User: The target is a metal-binding protein from Cyanophyceae.

Target sequence: MSKHILFVCKSCNSVHSDGIDYEKAEGTVLLNQLLNLYQNWSHQDELDIHPIGCLWTCSRPCSVAFSGTNKATYLFTKVPAAAAAALLQFSQLYLASKDGNIPWKQFPEVLQSAEVAKIPSV

Starting antibody Fv, with heavy (HC) and light (LC) chains each numbered sequentially: VH: QVQLVQSGAEVKKPGASVKVSCKASGYTFTDHNMNWVRQATGQGLEWMGWMNLDYGYTGYAQKFQGRVTMTRNTSISTAYMELSSLRSEDTAVYYCARTLGQNYNVNVPAMAVWGQGTTVTVSS VL: QSVLTQPPSVSAAPGQKVTISCSGSSSNIGSNKVYWYQQLPGTAPKLLIYSDNKRPSGIPDRFSGSKSGTSATLGITGLQTGDEADYYCGTLDFSGGVSVVFGGGTKLTVL

This is the structural model for those sequences.
């Protein structure tokens, strides 16, 4: 049974001026939206969402990483705070993959526009 | 106890706006998301959007994007839905609906507490 | 035009059993938990089933839910005349961002 983890940097922040007064870091906004959708997600028991303080990419918010046993690791940066559903869609592809190889064409559109590093499995 | 009480019926002309209020009692207002759902006579349920009452951001159904605005006043535990540029097909009962449970355990689609509904009639 | 498809009506005699189907896609039922609502005539909807198969407090166990693939089913046993209502399934849909979608509703008649 594979263990799958989505790491979310909760500390990343940028100033948001859309007329809404955000009390929390942009990474925390993404995390909270993600946890809300996750509670209704059918694969909730197959993937762990792990908040983390720093992924050493905080200058490029928001940052998340997908990791699984015997699968490639994906680090996404410049992920919009509104991308929670896209992260779960990618999570579903990641769970279904044999080795973590997901063709870029299959990425949710918002993650095609983000920055990504793919780290091969060991 | 846990209750959502909505403002009274409205009659509007095409092109006008309507703002429906939804006053919550019996729970901590900001602990739950609020949904707005409408239902035309003899028709099914249609989701309009939701608001996170703690952080204040919204998600609108694409059909209503640009015409709907959801706001809240946390000091009086009241949510609002405003629909502009009204048309005759906007005639419906409008509901506010709160999610099940506290925190984010069963949010958005699990609408456990509903207001009584507000009838909006749009006619010339 | 409903994203989720339900039969328009079902009927059965008091004491009998009915099922109400709800058919969707991978972007909604296939990814997300399903909820059922009962709407008695002239009233607001009431949450009947949440998280595919769980009942809120006060809902009798003759109401049940299940889900398989991209379809969900509401089961009602021991039908009573007070069960005459419209029944709606609902879930999240990811195909155009995040939205809530409902089935078109099923009118249950108890004859």
């Amino acid at each position: 049974m594979s263990k799958h983890i989505l790491f979310v940097c909760k500390s990343c922040n940028s100033v948001h001026s859309d007329g809404i007064d955000y009390e929390k870091a942009e990474g925390t906004v993404l995390l909270n939206q993600l946890l809300n959708l996750y509670q209704n997600w059918s694969h909730q028991d197959e993937l762990d969402i792990h908040p983390i303080g720093c992924l050493w990419t905080c200058s490029r918010p928001c940052s998340v990483a997908f990791s699984g046993t015997n699968k490639a690791t994906y680090l996404f940066t410049k992920v919009p705070a509104a991308a929670a559903a896209a992260l779960l869609q990618f999570s579903q592809l990641y769970l279904a993959s044999k080795d973590g190889n997901i063709p870029w064409k299959q990425f949710p559109e918002v993650l095609q526009s983000a920055e990504v590093a793919k780290i091969p499995s060991v | 106890q846990v209750q959502l009480v909505q403002s009274g019926a409205e009659v509007k002309k095409p092109g006008a706006s309507v703002k429906v209020s939804c006053k919550a009692s019996g729970y901590t207002f900001t602990d739950h998301n609020m949904n707005w759902v409408r239902q035309a006579t003899g028709q099914g349920l249609e989701w309009m959007g939701w608001m996170n009452l703690d952080y204040g951001y919204t998600g609108y159904a694409q059909k209503f994007q640009g015409r709907v605005t959801m706001t809240r006043n946390t000091s009086i535990s009241t949510a609002y839905m405003e629909l502009s540029s009204l048309r005759s097909e906007d005639t419906a009962v409008y509901y506010c609906a709160r999610t099940l449970g506290q925190n984010y355990n069963v949010n958005v689609p699990a609408m456990a507490v509903w207001g009584q509904g507000t009838t909006v009639t749009v006619s010339s | 035009q409903s994203v989720l498809t339900q039969p328009p009506s079902v009927s059965a005699a008091p004491g009998q059993k009915v099922t109400i189907s709800c058919s969707g896609s991978s972007s909604n039922i296939g990814s997300n938990k399903v909820y059922w609502y009962q709407q008695l005539p002239g009233t607001a909807p009431k949450l009947l089933i949440y998280s595919d198969n769980k009942r809120p407090s006060g809902i009798p166990d003759r109401f049940s839910g299940s889900k398989s693939g991209t379809s969900a089913t509401l089961g009602i046993t021991g039908l009573q005349t007070g069960d005459e209502a419209d029944y709606y399934c609902g879930t999240l849909d990811f195909s155009g961002g995040v939205s809530v979608v409902f089935g078109g509703g099923t009118k249950l008649t108890v004859l």

Reply: All structures and effects of sequence changes here are inferred from computed predictions, not measured.

User: The first trial is HC Asn33→Asp/HC Asn105→Lys/LC Asn32→Phe. The HC residues graze target Asn36 and Gln39, respectively, and LC Asn32 has a backbone hydrogen bond to target Ser42. True or false: these swaps weaken predicted binding.

Reply: False, predicted binding strengthens, and this variant becomes the parent for the next trial. LC Phe32 keeps the backbone bond and packs against target Asn40, Trp41 and Leu88, while both HC residues remain marginal. The ring may help by covering more surface, but no swap is isolated.

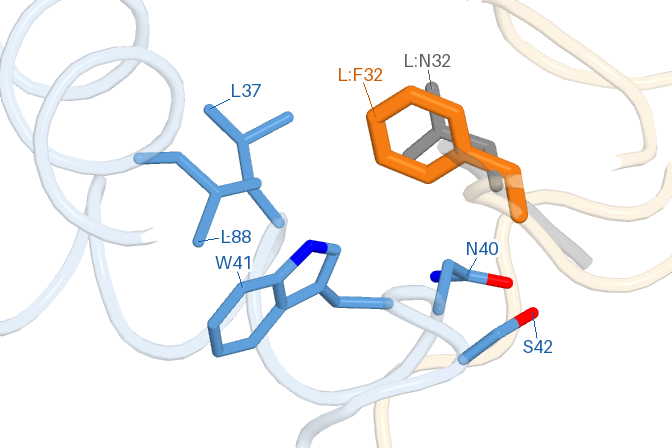
LC Asn32→Phe near target Asn40, Trp41 and Leu88, with the old side chain gray, the new one orange and target residues blue. The close-ups each come from a single predicted structure, whose polar contacts are dashed; the discussion ignores those that don't recur across predictions.

User: Next is HC Val106→Thr/LC Phe94→Trp. The valine has no lasting target contact, and the phenylalanine rests on target Gln89. Is this variant predicted to enhance binding?

Reply: Yes, it enhances predicted binding and becomes the parent. LC Trp94 spans target Leu88, Gln89 and Gln92, although LC Phe32 leaves target Leu88 and LC Val98 leaves target Ala85. HC Thr106 makes no lasting contact, so the broader ring lying along the helix is the likelier contributor, though the swaps come together.

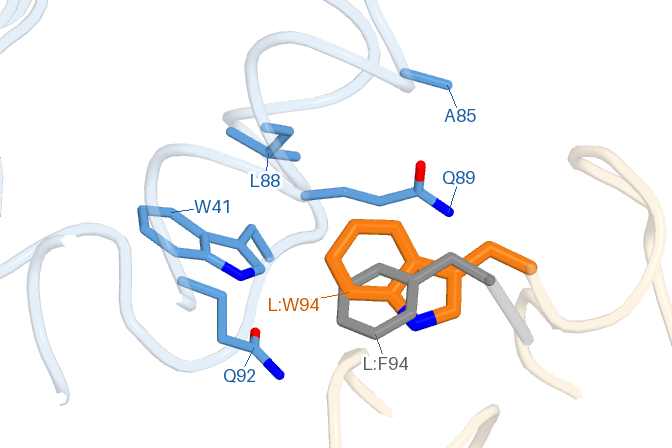
LC Phe94→Trp beside target Leu88, Gln89 and Gln92.

User: HC Pro109 sits against target Asn40. Compare HC Pro109→Phe with the parent: which is predicted to bind more tightly?

Reply: The variant, which becomes the parent. HC Phe109 packs against target Asn36, Leu37 and Asn40, with a backbone hydrogen bond to the last. HC Lys105 and HC Asn107 gain backbone bonds to target Gln39 and Asn40, respectively, and HC Tyr57 meets target Gln33. The ring probably fills space along this helix, and removing proline may let the loop settle.

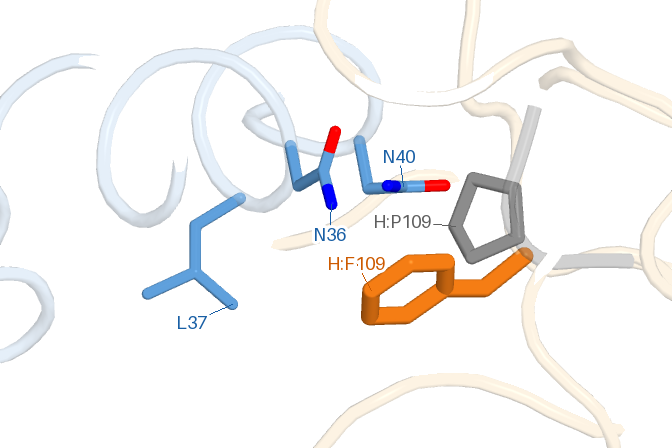
HC Pro109→Phe with target Asn36, Leu37 and Asn40.

User: HC Tyr104 lies against target Asn32 and Asn36, with a backbone hydrogen bond to the latter. Is predicted binding better with HC Tyr104→Ile?

Reply: No, worse, so the parent stays. Isoleucine holds no consistent contact, HC Asn103 and HC Asn107 lose their hydrogen bonds to target Asn36, and HC Tyr57 leaves target Gln33. Tyrosine seems both to cover the helix and to position its neighbors, which a shorter, branched side chain may not manage.

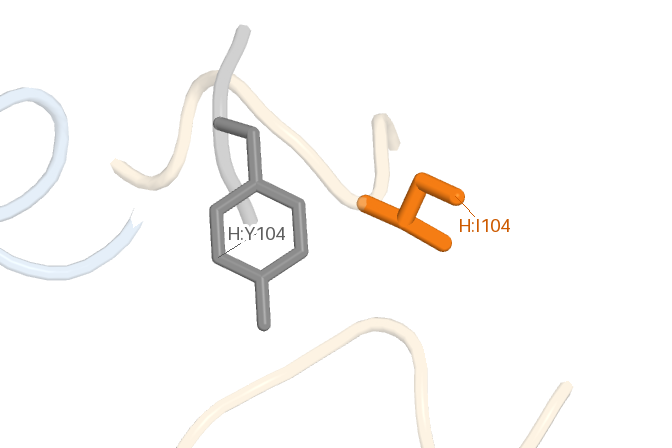
HC Tyr104→Ile, with the old binder laid onto the new pose and no target residue close enough to draw.

User: HC Tyr55 touches target Val29 and hydrogen-bonds to target Asn32 and the backbone of target Glu23. If we introduce HC Tyr55→Gln, should we expect improvement?

Reply: No, expect no meaningful change, and the parent is kept. Glutamine only brushes target Val29 and Asn32, suggesting that the tyrosine's bonds add little overall.

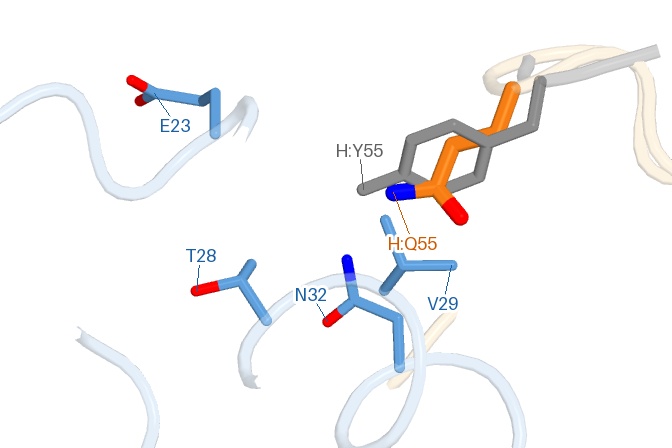
HC Tyr55→Gln near target Glu23, Val29 and Asn32.

User: Consider HC Asn103→His/HC Val108→Ser/LC Lys33→His. The asparagine hydrogen-bonds to target Asn36, and the valine skims target Gln39 and Asn40. The lysine packs against target Asn40 and Trp41 and bonds to target Gln44 and the backbone of target Gln39 and Asn40. True or false: predicted binding weakens.

Reply: True, by a large margin, and the parent stays. LC His33 retains only target Asn40, and HC His103 hardly reaches target Asn36. HC Ser108 gains hydrogen bonds to target Asn36 and Asn40, and HC Asp33 to target Asn36, but HC Tyr104, Lys105 and Asn107 lose bonds. The new bonds apparently cannot replace the disrupted network, though no single swap can be blamed.

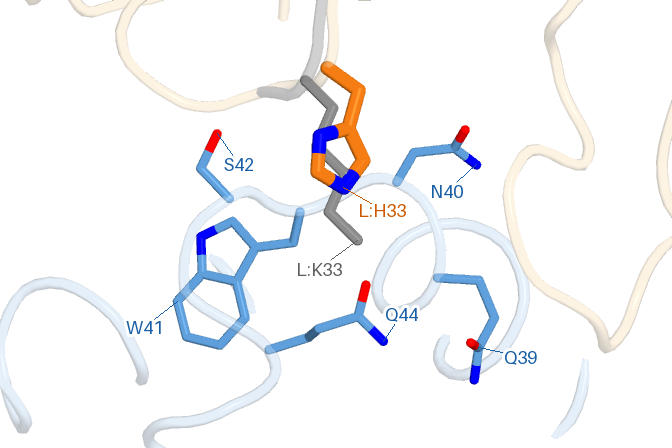
LC Lys33→His with target Gln39, Asn40, Trp41 and Gln44.

User: HC Asn107 packs against and hydrogen-bonds to target Asn36, and has a backbone bond to target Asn40. Does HC Asn107→Thr enhance modelled binding?

Reply: No, it reduces modelled binding and is dropped. Threonine only grazes target Asn36 and Gln39, and HC Asn103 also loses its bond to target Asn36. An amide can both donate and accept hydrogen bonds, and threonine's hydroxyl probably lacks the reach and geometry to replace it.

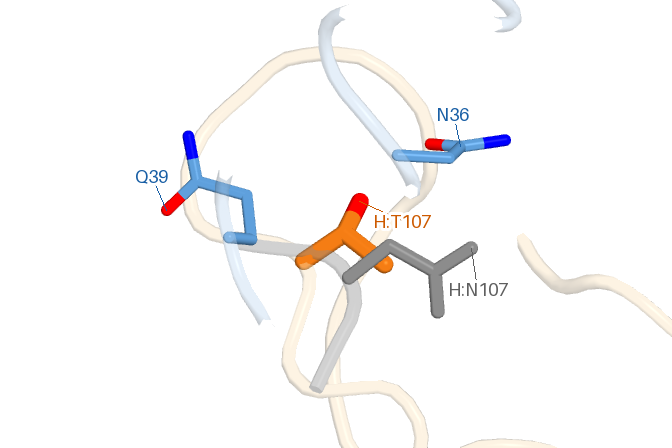
HC Asn107→Thr beside target Asn36 and Gln39.

User: Now take LC Lys33→Tyr/LC Trp94→Ile. The lysine engages target Gln39, Asn40, Trp41 and Gln44, while the tryptophan covers target Leu88, Gln89 and Gln92. Which is predicted to bind more tightly, variant or parent?

Reply: The parent, which is retained. LC Tyr33 keeps target Asn40 and Gln44 but loses target Gln39 and Trp41, while LC Ile94 trades target Gln92 for Ala85. LC Phe32 and LC Val98 regain some packing, but the former loses its bond to target Ser42. Losing either lysine's flexible reach or the broad ring could explain the decline.

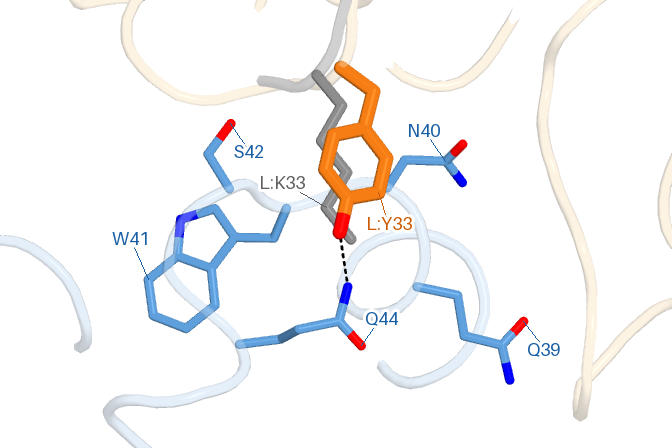
LC Lys33→Tyr near target Gln39, Asn40, Trp41 and Gln44.

User: LC Phe32 rests on target Asn40 and Trp41, with a backbone bond to target Ser42. Is the antibody predicted to bind better with LC Phe32→Met?

Reply: No, about the same, so the parent stands. Methionine keeps the backbone bond but loses the packing, while LC Trp94 picks up target Trp41. That may compensate, and a ring at LC position 32 appears dispensable in this parent.

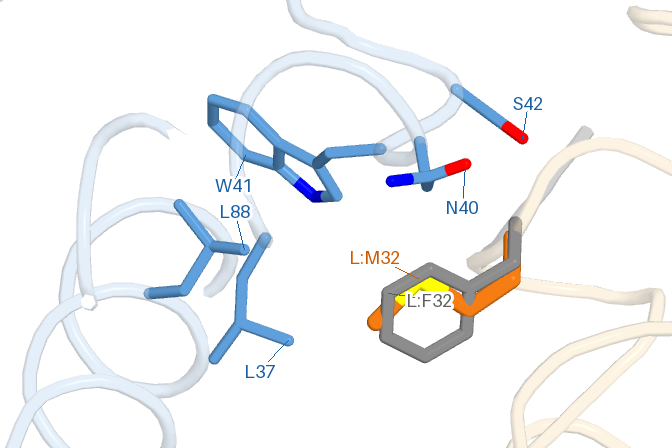
LC Phe32→Met with target Asn40, Trp41 and Ser42.

User: HC Tyr104 contacts target Asn32 and Asn36, HC Phe109 covers target Asn36, Leu37 and Asn40, and LC Lys33 holds target Gln39, Asn40, Trp41 and Gln44. Should we expect improvement from HC Tyr104→Asp/HC Phe109→Val/LC Lys33→Tyr?

Reply: No, expect a steep decline, and the parent stays. HC Asp104 disengages, and HC Val109 scarcely reaches target Asn40. LC Tyr33 packs against target Asn40, Trp41 and Ser42 but lacks the bonds to target Gln39 and Gln44. HC Asn103 and HC Asn107 also lose their bonds to target Asn36. Removing both HC rings plausibly leaves the loop unsupported, although the swaps' effects cannot be separated.

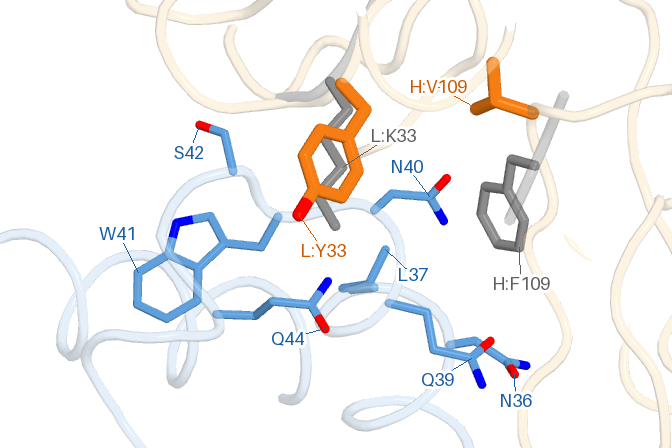
LC Lys33→Tyr/HC Phe109→Val with target Asn36, Leu37, Asn40 and Trp41.

User: Next comes HC Tyr55→Met/HC Thr106→Ser/LC Val98→Ile. The tyrosine contacts target Glu23, Val29 and Asn32, the threonine brushes target Gln39, and the valine meets target Leu37. True or false: these swaps weaken predicted binding.

Reply: False, predicted binding barely shifts, and the parent is kept. HC Met55 packs against target Val29 and Asn32 without hydrogen bonds, HC Ser106 stays marginal, and LC Ile98 adds target Ala85. HC Lys105 loses its backbone bond to target Gln39. These positions look tolerant, though small gains and losses could cancel.

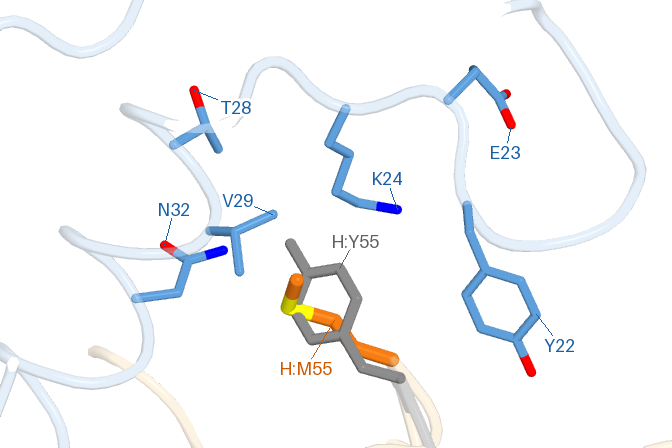
HC Tyr55→Met near target Glu23, Val29 and Asn32.

User: HC Asn103 hydrogen-bonds to target Asn36, LC Gly30 skims target Ser42 and His43, and LC Ser31 bonds to target Ser42 and Gln92. Does HC Asn103→Arg/LC Gly30→Asp/LC Ser31→Arg enhance predicted binding?

Reply: No, it sharply reduces predicted binding and is set aside. HC Arg103 loses the bond to target Asn36, and HC Tyr104 and HC Asn107 lose contacts there, although HC Asp33 gains a bond. LC Arg31 keeps target Ser42 but loses target Gln92, and LC Asp30 remains peripheral. Long arginines may fit poorly where short polar residues bonded, but each swap's share is unknown.

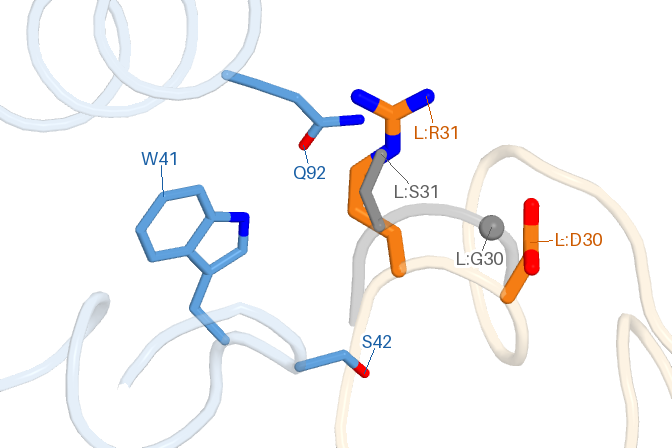
LC Ser31→Arg/LC Gly30→Asp with target Trp41, Ser42 and Gln92.

User: HC Tyr55 reaches target Glu23, Val29 and Asn32, and LC Lys33 reaches target Gln39, Asn40, Trp41 and Gln44. Is modelled binding better with HC Tyr55→Lys/LC Lys33→Thr?

Reply: No, worse, so the parent remains. HC Lys55 merely grazes target Glu23, and LC Thr33 keeps only the backbone bond to target Asn40. Since HC position 55 tolerates glutamine, threonine's short reach is the likelier cause, though the new HC charge could also matter.

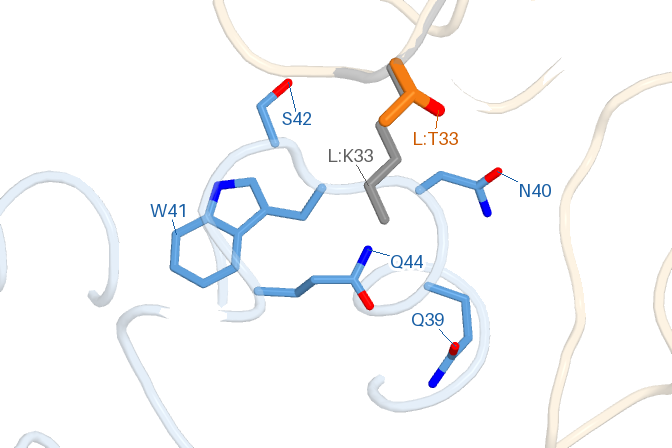
LC Lys33→Thr beside target Gln39, Asn40, Trp41 and Gln44.

User: LC Trp94 covers target Leu88, Gln89 and Gln92, with a backbone bond to target Gln89. Compare LC Trp94→Tyr with the parent: which is expected to bind more tightly?

Reply: The parent, so tryptophan stays. Tyrosine contacts only target Gln89. Being aromatic is apparently not enough, and the larger fused ring seems better able to span this helical turn.

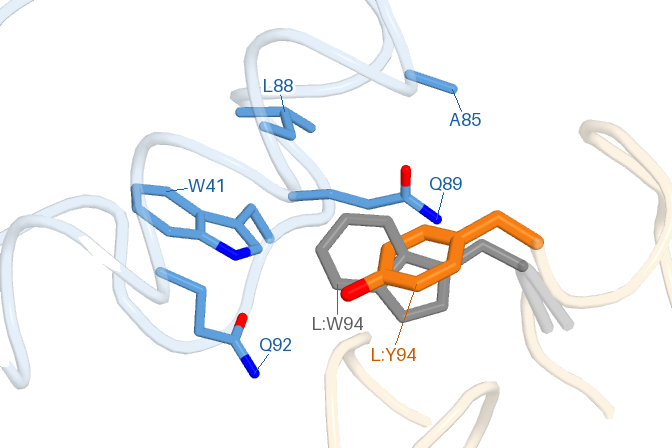
LC Trp94→Tyr with target Leu88, Gln89 and Gln92.

User: Which design is best overall, and what does this target want from a binder?

Reply: The best carries HC Asn33→Asp/HC Asn105→Lys/HC Val106→Thr/HC Pro109→Phe/LC Asn32→Phe/LC Phe94→Trp. It is predicted to bind far better than the start, with a confidently modelled interface.

Its sequence: VH: QVQLVQSGAEVKKPGASVKVSCKASGYTFTDHDMNWVRQATGQGLEWMGWMNLDYGYTGYAQKFQGRVTMTRNTSISTAYMELSSLRSEDTAVYYCARTLGQNYKTNVFAMAVWGQGTTVTVSS VL: QSVLTQPPSVSAAPGQKVTISCSGSSSNIGSFKVYWYQQLPGTAPKLLIYSDNKRPSGIPDRFSGSKSGTSATLGITGLQTGDEADYYCGTLDWSGGVSVVFGGGTKLTVL

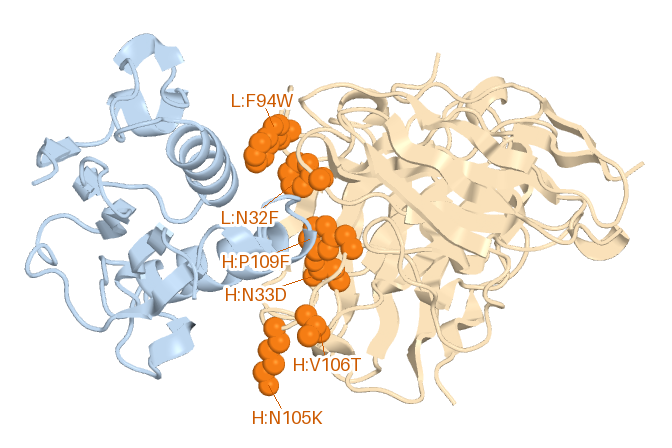
The whole final complex, with the target pale blue, the binder pale orange and side chains that differ from the start as orange spheres.

The predictions favor aromatic rings at HC 104 and 109 against the target helix bearing Asn36 and Asn40, with short amides hydrogen-bonding to target Asn36. HC Asn107 is supported by a single swap, and HC Asn103 only by combined ones. They also favor tryptophan at LC 94, across target Leu88, Gln89 and Gln92. Lysine at LC 33 seems suited to reaching target Gln39 and Gln44, though its replacements all come with other swaps.

There is more freedom at HC 55, where glutamine does about as well as tyrosine, and at LC 32, where methionine matches phenylalanine. The predictions argue against shrinking the rings at HC 104, HC 109 and LC 94, replacing LC Lys33, or disturbing the hydrogen bonds around target Asn36.